The starting design is a 71-residue minibinder that lays helix 1 across its target, translation initiation factor IF-1.

Target sequence: MKLAKEEAIEVEGVILEALPNAMFRVELETGHVILAYVSGKMRMNFIKIVPGDRVKVELSPYDLTRGRIIYRMK

Starting design: SSPEEERYEALDPAMGEYMDAYVKVESSPNPSEADLARLRRLTRRVLELLGDAEDAREFREYLRRFLARNQ

The predicted pose of the binder on its target:
């Protein structure tokens, strides 16, 4: 059994582009652009994401240019 | 938890692995056969987990086209 990371890095960003493979380019508050996929929880709740939406992203601790979108801001 | 919830929970780590394999191939001018094989395998795994979910029709079609082109 793998031990889970105790704390993930969460940052805010804006969706720039939706890609056909269900990935998104997200511009973080730092100005960096990353690649992200939508969390299973958001998919289960049918939350749609479009360019311009503000989101919260959980960054990979192994590569800060990749992440998981976990929340769509109001 | 319901079977649908379990499927979406399994999809999360599969999408992460798929994204890693996708980036590895996309970022390389000459992807290795091992990298391509991993991407194909993960593509099939994601496609399996998506099942016939209505909200994923376009994504399933994209993945199927990818597999057809990279056989």
């Amino acid at each position: 059994m793998k031990l889970a990371k105790e704390e993930a890095i969460e940052v805010e960003g804006v969706i720039l582009e939706a890609l056909p493979n269900a990935m998104f380019r997200v511009e973080l508050e730092t100005g960096h652009v990353i690649l992200a996929y939508v969390s299973g929880k958001m998919r289960m709740n049918f939350i749609k994401i479009v360019p311009g939406d503000r989101v919260k992203v959980e960054l990979s601790p192994y590569d800060l240019t990749r992440g998981r979108i976990i929340y769509r801001m109001k | 938890s319901s079977p649908e919830e379990e499927r979406y929970e399994a999809l999360d780590p599969a999408m992460g692995e798929y994204m890693d394999a996708y980036v590895k191939v996309e970022s390389s001018p000459n992807p290795s056969e091992a990298d391509l094989a991993r991407l194909r395998r993960l593509t099939r795994r994601v496609l399996e987990l998506l099942g016939d979910a209505e909200d994923a029709r376009e994504f399933r079609e994209y993945l199927r086209r990818f597999l057809a082109r990279n056989q």

Binder D12 forms a salt bridge with target R68 and backbone hydrogen bonds with target Y37 and G40. Further along, binder M19 rests against target M23 and L35, and binder D20 pairs with target R66. Helix 3 covers target P20 to A22. All structures and effects are computed, not determined by experiment. Each mutant is compared with the baseline, the best design so far.

## Mutant 1: F59E

F59E replaces a helix 3 ring that contacts target N21 and A22. The outcome is a predicted gain in binding, and the edit is kept. E59 retains the A22 contact, while binder Y18 gains a hydrogen bond to N21, perhaps because removing the ring frees that polar side chain.

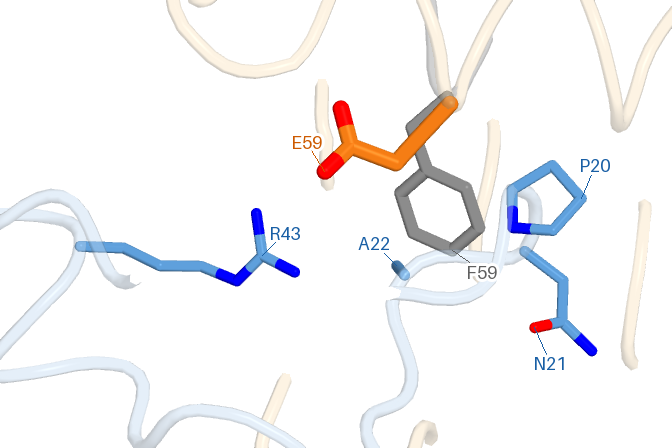
F59E near target N21, A22 and R43, with the old side chain gray, the new one orange and target residues blue. Only one of the repeated predictions is pictured each time, with dashes for its possible hydrogen bonds; the description keeps to bonds found in a majority of the models.

## Mutant 2: M19L

M19L alters the helix 1 methionine lying against target M23, L35, A36, Y37 and R66. The mutant shows unchanged predicted binding, so the baseline stands. Leucine still reaches M23, L35 and R66, apparently enough for this largely hydrophobic patch.

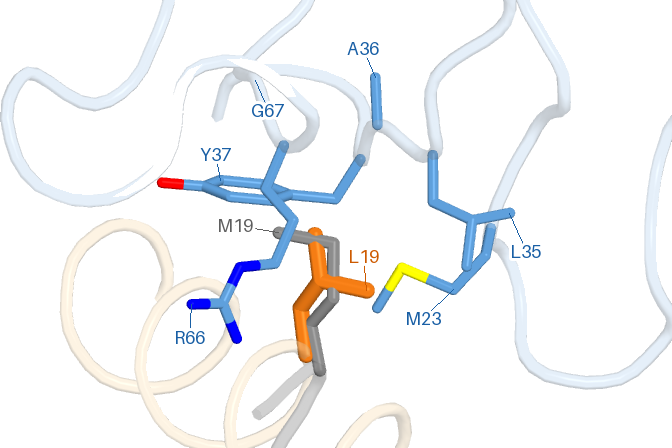
M19L with target M23, L35, Y37 and R66.

## Mutant 3: Y22N

Y22N shortens a helix 1 residue that, in the baseline, only grazes target N21, M23 and L35. The binder is predicted to rank alongside the baseline, and Y22 stays. Asparagine just brushes N21, suggesting that the ring adds little.

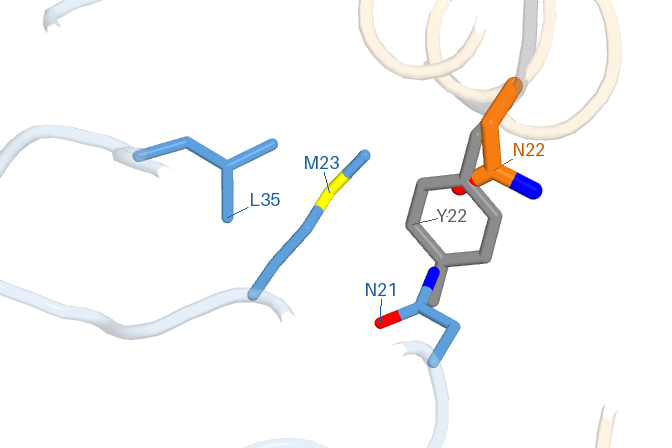
Y22N with target N21, M23 and L35.

## Mutant 4: Y22A

Y22A trims the same lightly engaged tyrosine to a methyl group. The edit leaves the modelled binder no more or less sticky and is not kept. Alanine also skims target N21, consistent with a peripheral position.

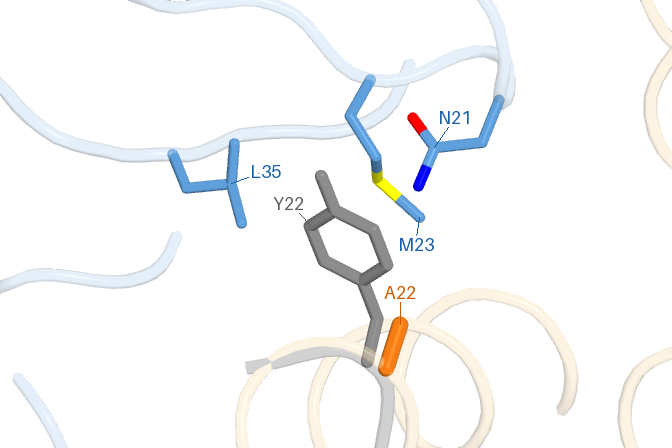
Y22A with target N21, M23 and L35.

## Mutant 5: D12A

D12A removes the helix 1 carboxylate from a residue engaging target Y37, S39, G40 and R68. The outcome is a large predicted loss of binding. The mutant cannot be placed reliably on the target, probably because alanine can neither pair with R68 nor accept a side-chain hydrogen bond.

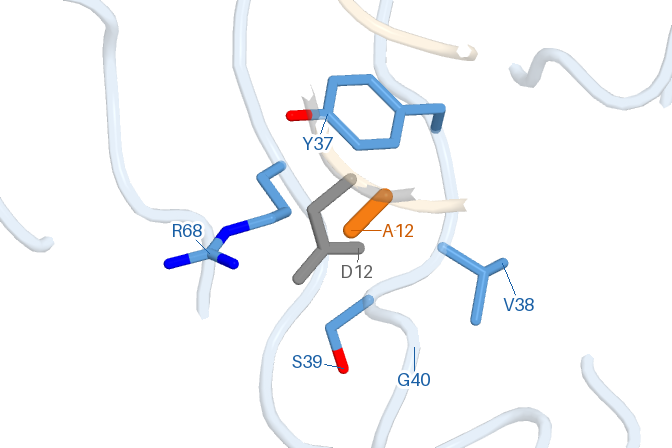
D12A with target Y37, G40 and R68.

## Mutant 6: Y8F, Y22Q, Y62V

Y8F edits a helix 1 contact with target G40, R43 and M44, Y22Q the peripheral tyrosine, and Y62V a helix 3 contact with target P20 and N21. The mutant shows far poorer predicted binding. F8 and V62 keep their partners, Q22 grazes N21, and binder V23 loses target R66. These small shifts do not explain the loss or single out an edit.

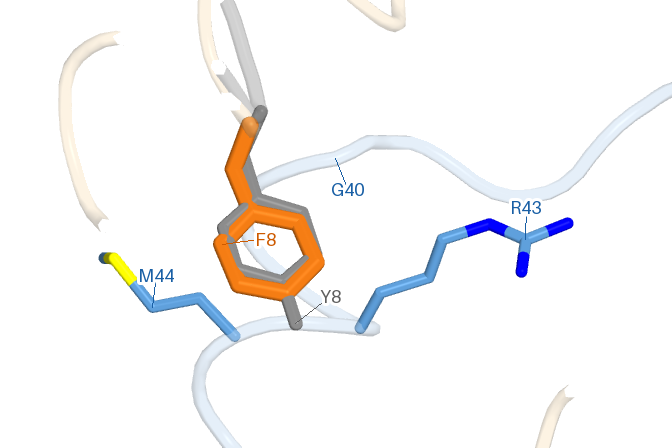
Y8F with target G40, R43 and M44.

## Mutant 7: D12L

D12L puts a similarly sized hydrophobic residue in place of the aspartate paired with target R68. The binder is predicted to rank far below the baseline. Again no reliable pose emerges, suggesting that bulk cannot substitute for charge and hydrogen bonding.

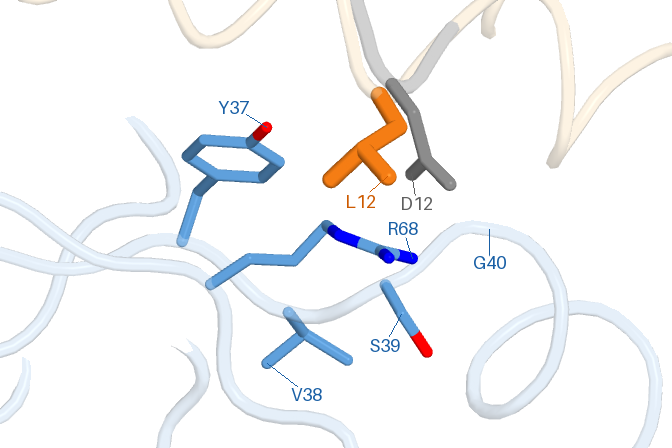
D12L laid onto the earlier design's pose, with target Y37, G40 and R68.

## Mutant 8: L11Y, G16V, Y62L

L11Y and G16V enlarge helix 1 residues that skim target R43 and Y37, respectively, while Y62L replaces the ring on target P20 and N21. Together they render the modelled binder less sticky. Y11 hydrogen-bonds to R43 and V16 meets Y37, but L62 disengages, binder E5 and Y8 lose contacts, and binder D12 loses its backbone bond to Y37. Crowding along helix 1 or the missing ring could be responsible.

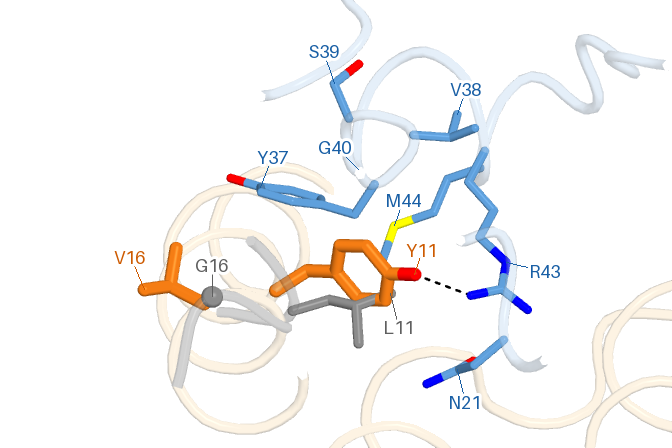
L11Y and G16V with target Y37, R43 and M44.

## Mutant 9: A56T

A56T changes a loop residue in marginal contact with target R43. The outcome is no real change in predicted binding, and A56 stays. Threonine remains just as marginal, and a new contact between binder Y22 and target L35 brings no evident benefit.

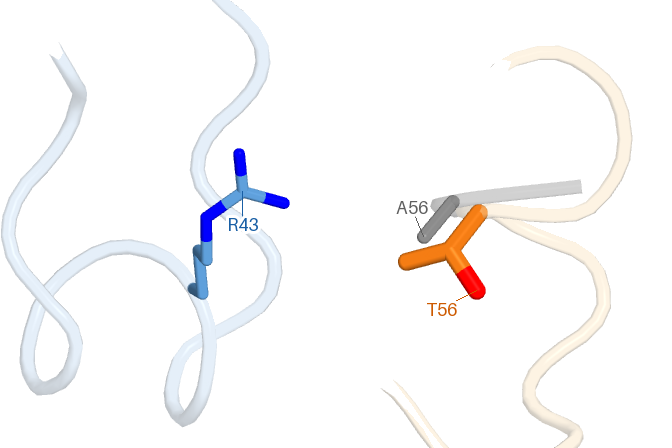
A56T with target R43.

## Mutant 10: M15Q

M15Q replaces a helix 1 methionine resting on target Y37. The mutant shows better predicted binding, and the edit joins F59E in the baseline. Q15 keeps that contact and hydrogen-bonds to target R43, while binder D12 gains a hydrogen bond to Y37. Glutamine probably suits the site by combining methionine's reach with a polar tip.

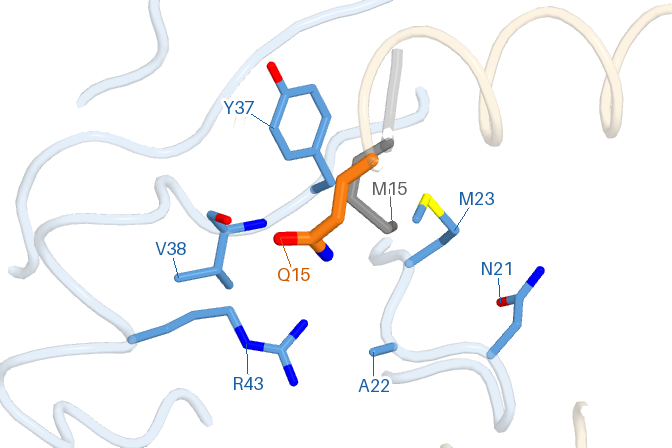
M15Q with target Y37, V38 and R43.

## Mutant 11: S1P, M19L, E54P

S1P and E54P alter loop residues lacking stable target contacts, and M19L alters the methionine on the hydrophobic patch. The binder is predicted to rank alongside the baseline, which stands. P54 reaches target F46 and L19 gives up target Y37, changes that seem minor or offsetting.

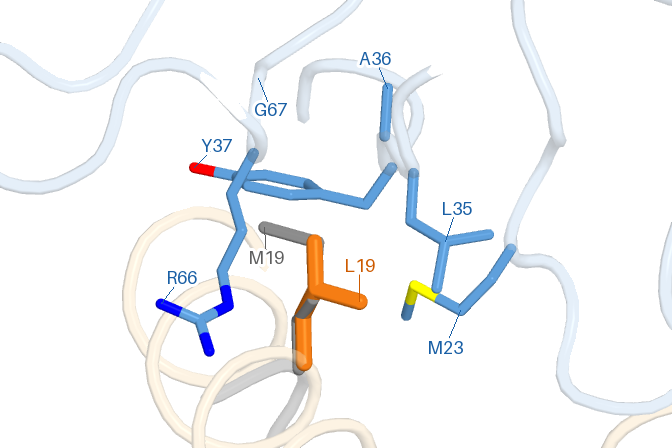
M19L with target M23, L35, A36 and Y37.

## Mutant 12: E26R

E26R reverses the charge of a helix 1 residue with no lasting target contact. The edit makes the modelled binder neither more nor less sticky and is set aside. Arginine also finds no stable partner, which may explain the tolerance.

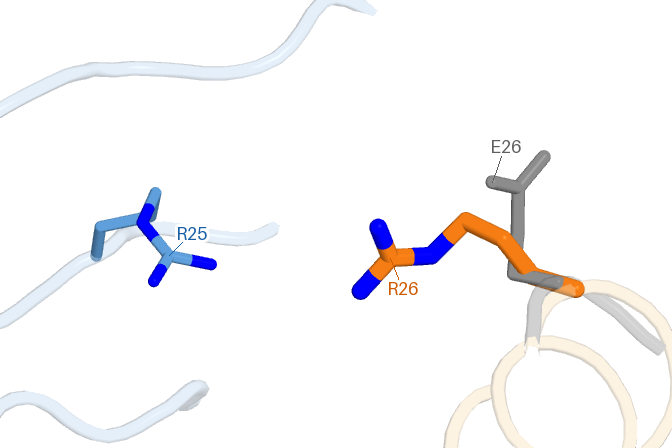
E26R with target R25.

## Mutant 13: M19L

M19L, now alone on the Q15 baseline, replaces the methionine touching target M23, L35, A36, Y37 and R66. The outcome is no real change in predicted binding, so M19 stays. Leucine keeps all but Y37, suggesting that this particular contact is dispensable.

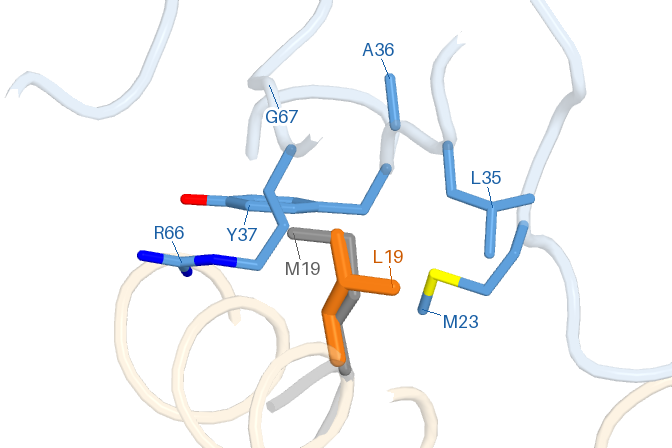
M19L with target M23, L35, Y37 and R66.

## Mutant 14: Q15E, M19K, D55W

Q15E charges the residue contacting target Y37 and R43, M19K charges the one on the hydrophobic patch, and D55W enlarges a loop contact with target F46. The mutant shows far poorer predicted binding. E15 forms a salt bridge with R43 and W55 touches R43 and F46, but binder Y8 and L11 lose R43, and binder D12 loses a hydrogen bond to Y37. Placing lysine against hydrophobic residues is a plausible cost, though no edit is isolated.

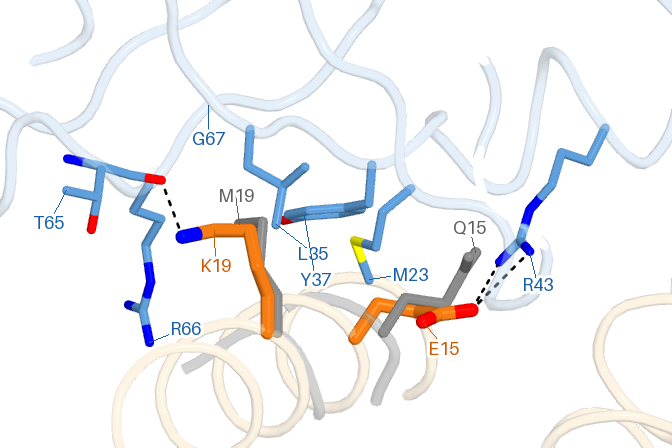
M19K and Q15E with target M23, L35, R43 and R66.

## Mutant 15: D12E

D12E lengthens the acid that engages target Y37, S39, G40 and R68. The binder is predicted to rank far below the baseline. E12 preserves the R68 salt bridge and the G40 hydrogen bond but no longer hydrogen-bonds to Y37. Charge alone appears insufficient without aspartate's shorter reach.

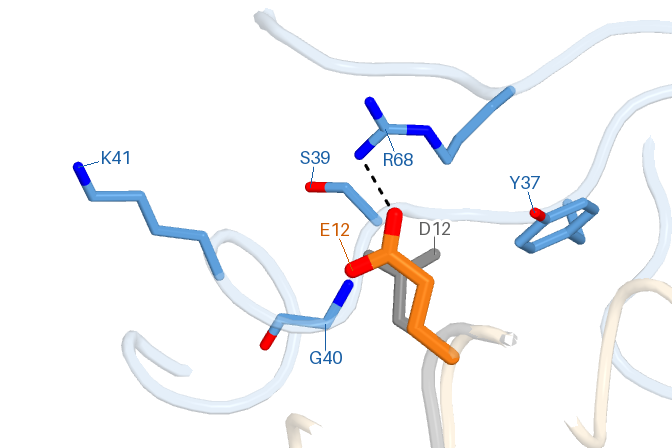
D12E with target Y37, G40 and R68.

## Mutant 16: R69E

R69E reverses a helix 3 charge that has no stable target partner. The edit leaves the modelled binder about as sticky as before and is not kept. Glutamate likewise makes no contact, probably lying too far away to matter.

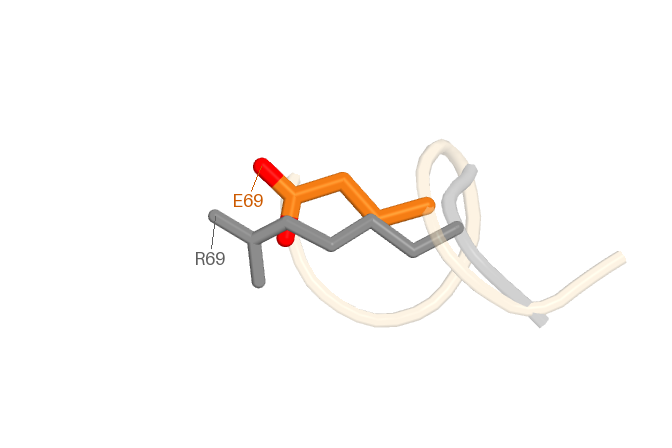
R69E, with no target residue close enough to draw.

## Mutant 17: Q15W, G16V, Y18H

In helix 1, Q15W replaces the amide bonded to target R43, G16V the glycine beside target Y37, and Y18H the ring on target N21 and M23. The outcome is a large predicted loss of binding. H18 keeps the N21 hydrogen bond, but W15 loses the one to R43. W15 and V16 both contact Y37, and binder D12 stops hydrogen-bonding to it, possibly through crowding.

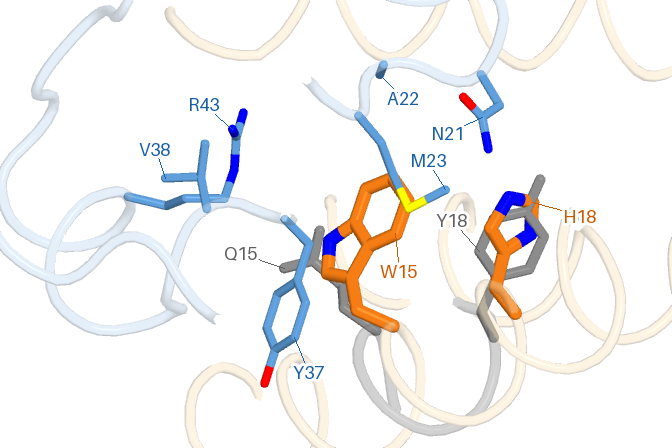
Q15W and Y18H with target N21, M23, Y37 and R43.

## Mutant 18: E17Y, M19L, E26R

E17Y and E26R replace helix 1 glutamates without stable target contacts, and M19L again edits the methionine on the hydrophobic patch. The mutant shows better predicted binding, and all three edits are kept. Y17 finds no partner, L19 drops target Y37, and R26 lies near the like-charged target R25. Binder Q15 gains a hydrogen bond to the target V38 backbone and binder D20 settles against target R66, although binder D12 loses its backbone bond to Y37. M19L and E26R are each neutral alone, so the gain may be an indirect effect of E17Y or of the combination.

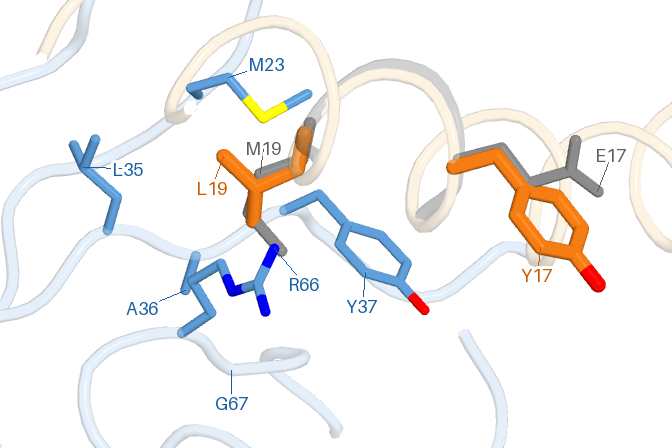
M19L and E17Y with target M23, L35, A36 and R66.

## Final design and target preferences

The best design carries M15Q, E17Y, M19L, E26R and F59E. It has a confidently modelled interface and is predicted to bind far better than the start.

Final design: SSPEEERYEALDPAQGYYLDAYVKVRSSPNPSEADLARLRRLTRRVLELLGDAEDAREEREYLRRFLARNQ

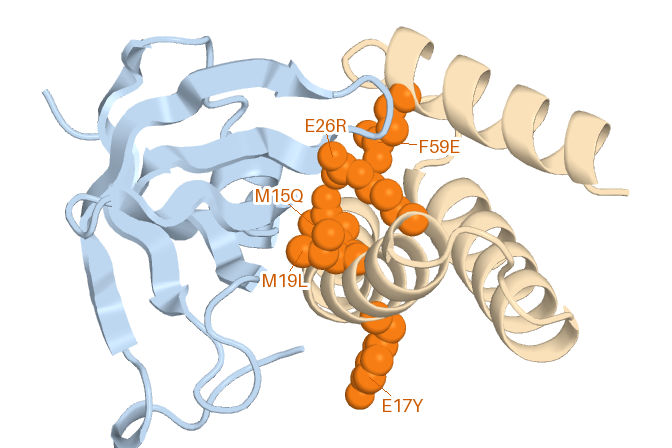
The final complex, with the target pale blue, the binder pale orange and side chains that differ from the start as orange spheres.

Above all, the predictions favor aspartate at binder position 12, where it engages target Y37, G40 and R68. Alanine, leucine and even glutamate are poor substitutes. They also favor polar partners for target R43: glutamine at binder position 15 and glutamate at 59, which forms a salt bridge with it in the final model. Binder position 19 suits a hydrophobic side chain, either methionine or leucine, against target M23 and L35.

Binder Y8, Y18, D20 and Y62 add further contacts, though none is tested alone, while positions 22, 26, 56 and 69 tolerate the single edits tried. Added bulk at positions 11, 15 and 16, lysine at 19 and loss of the Y62 ring all accompany weaker predicted binding. They are best avoided, although that evidence comes only from combined edits.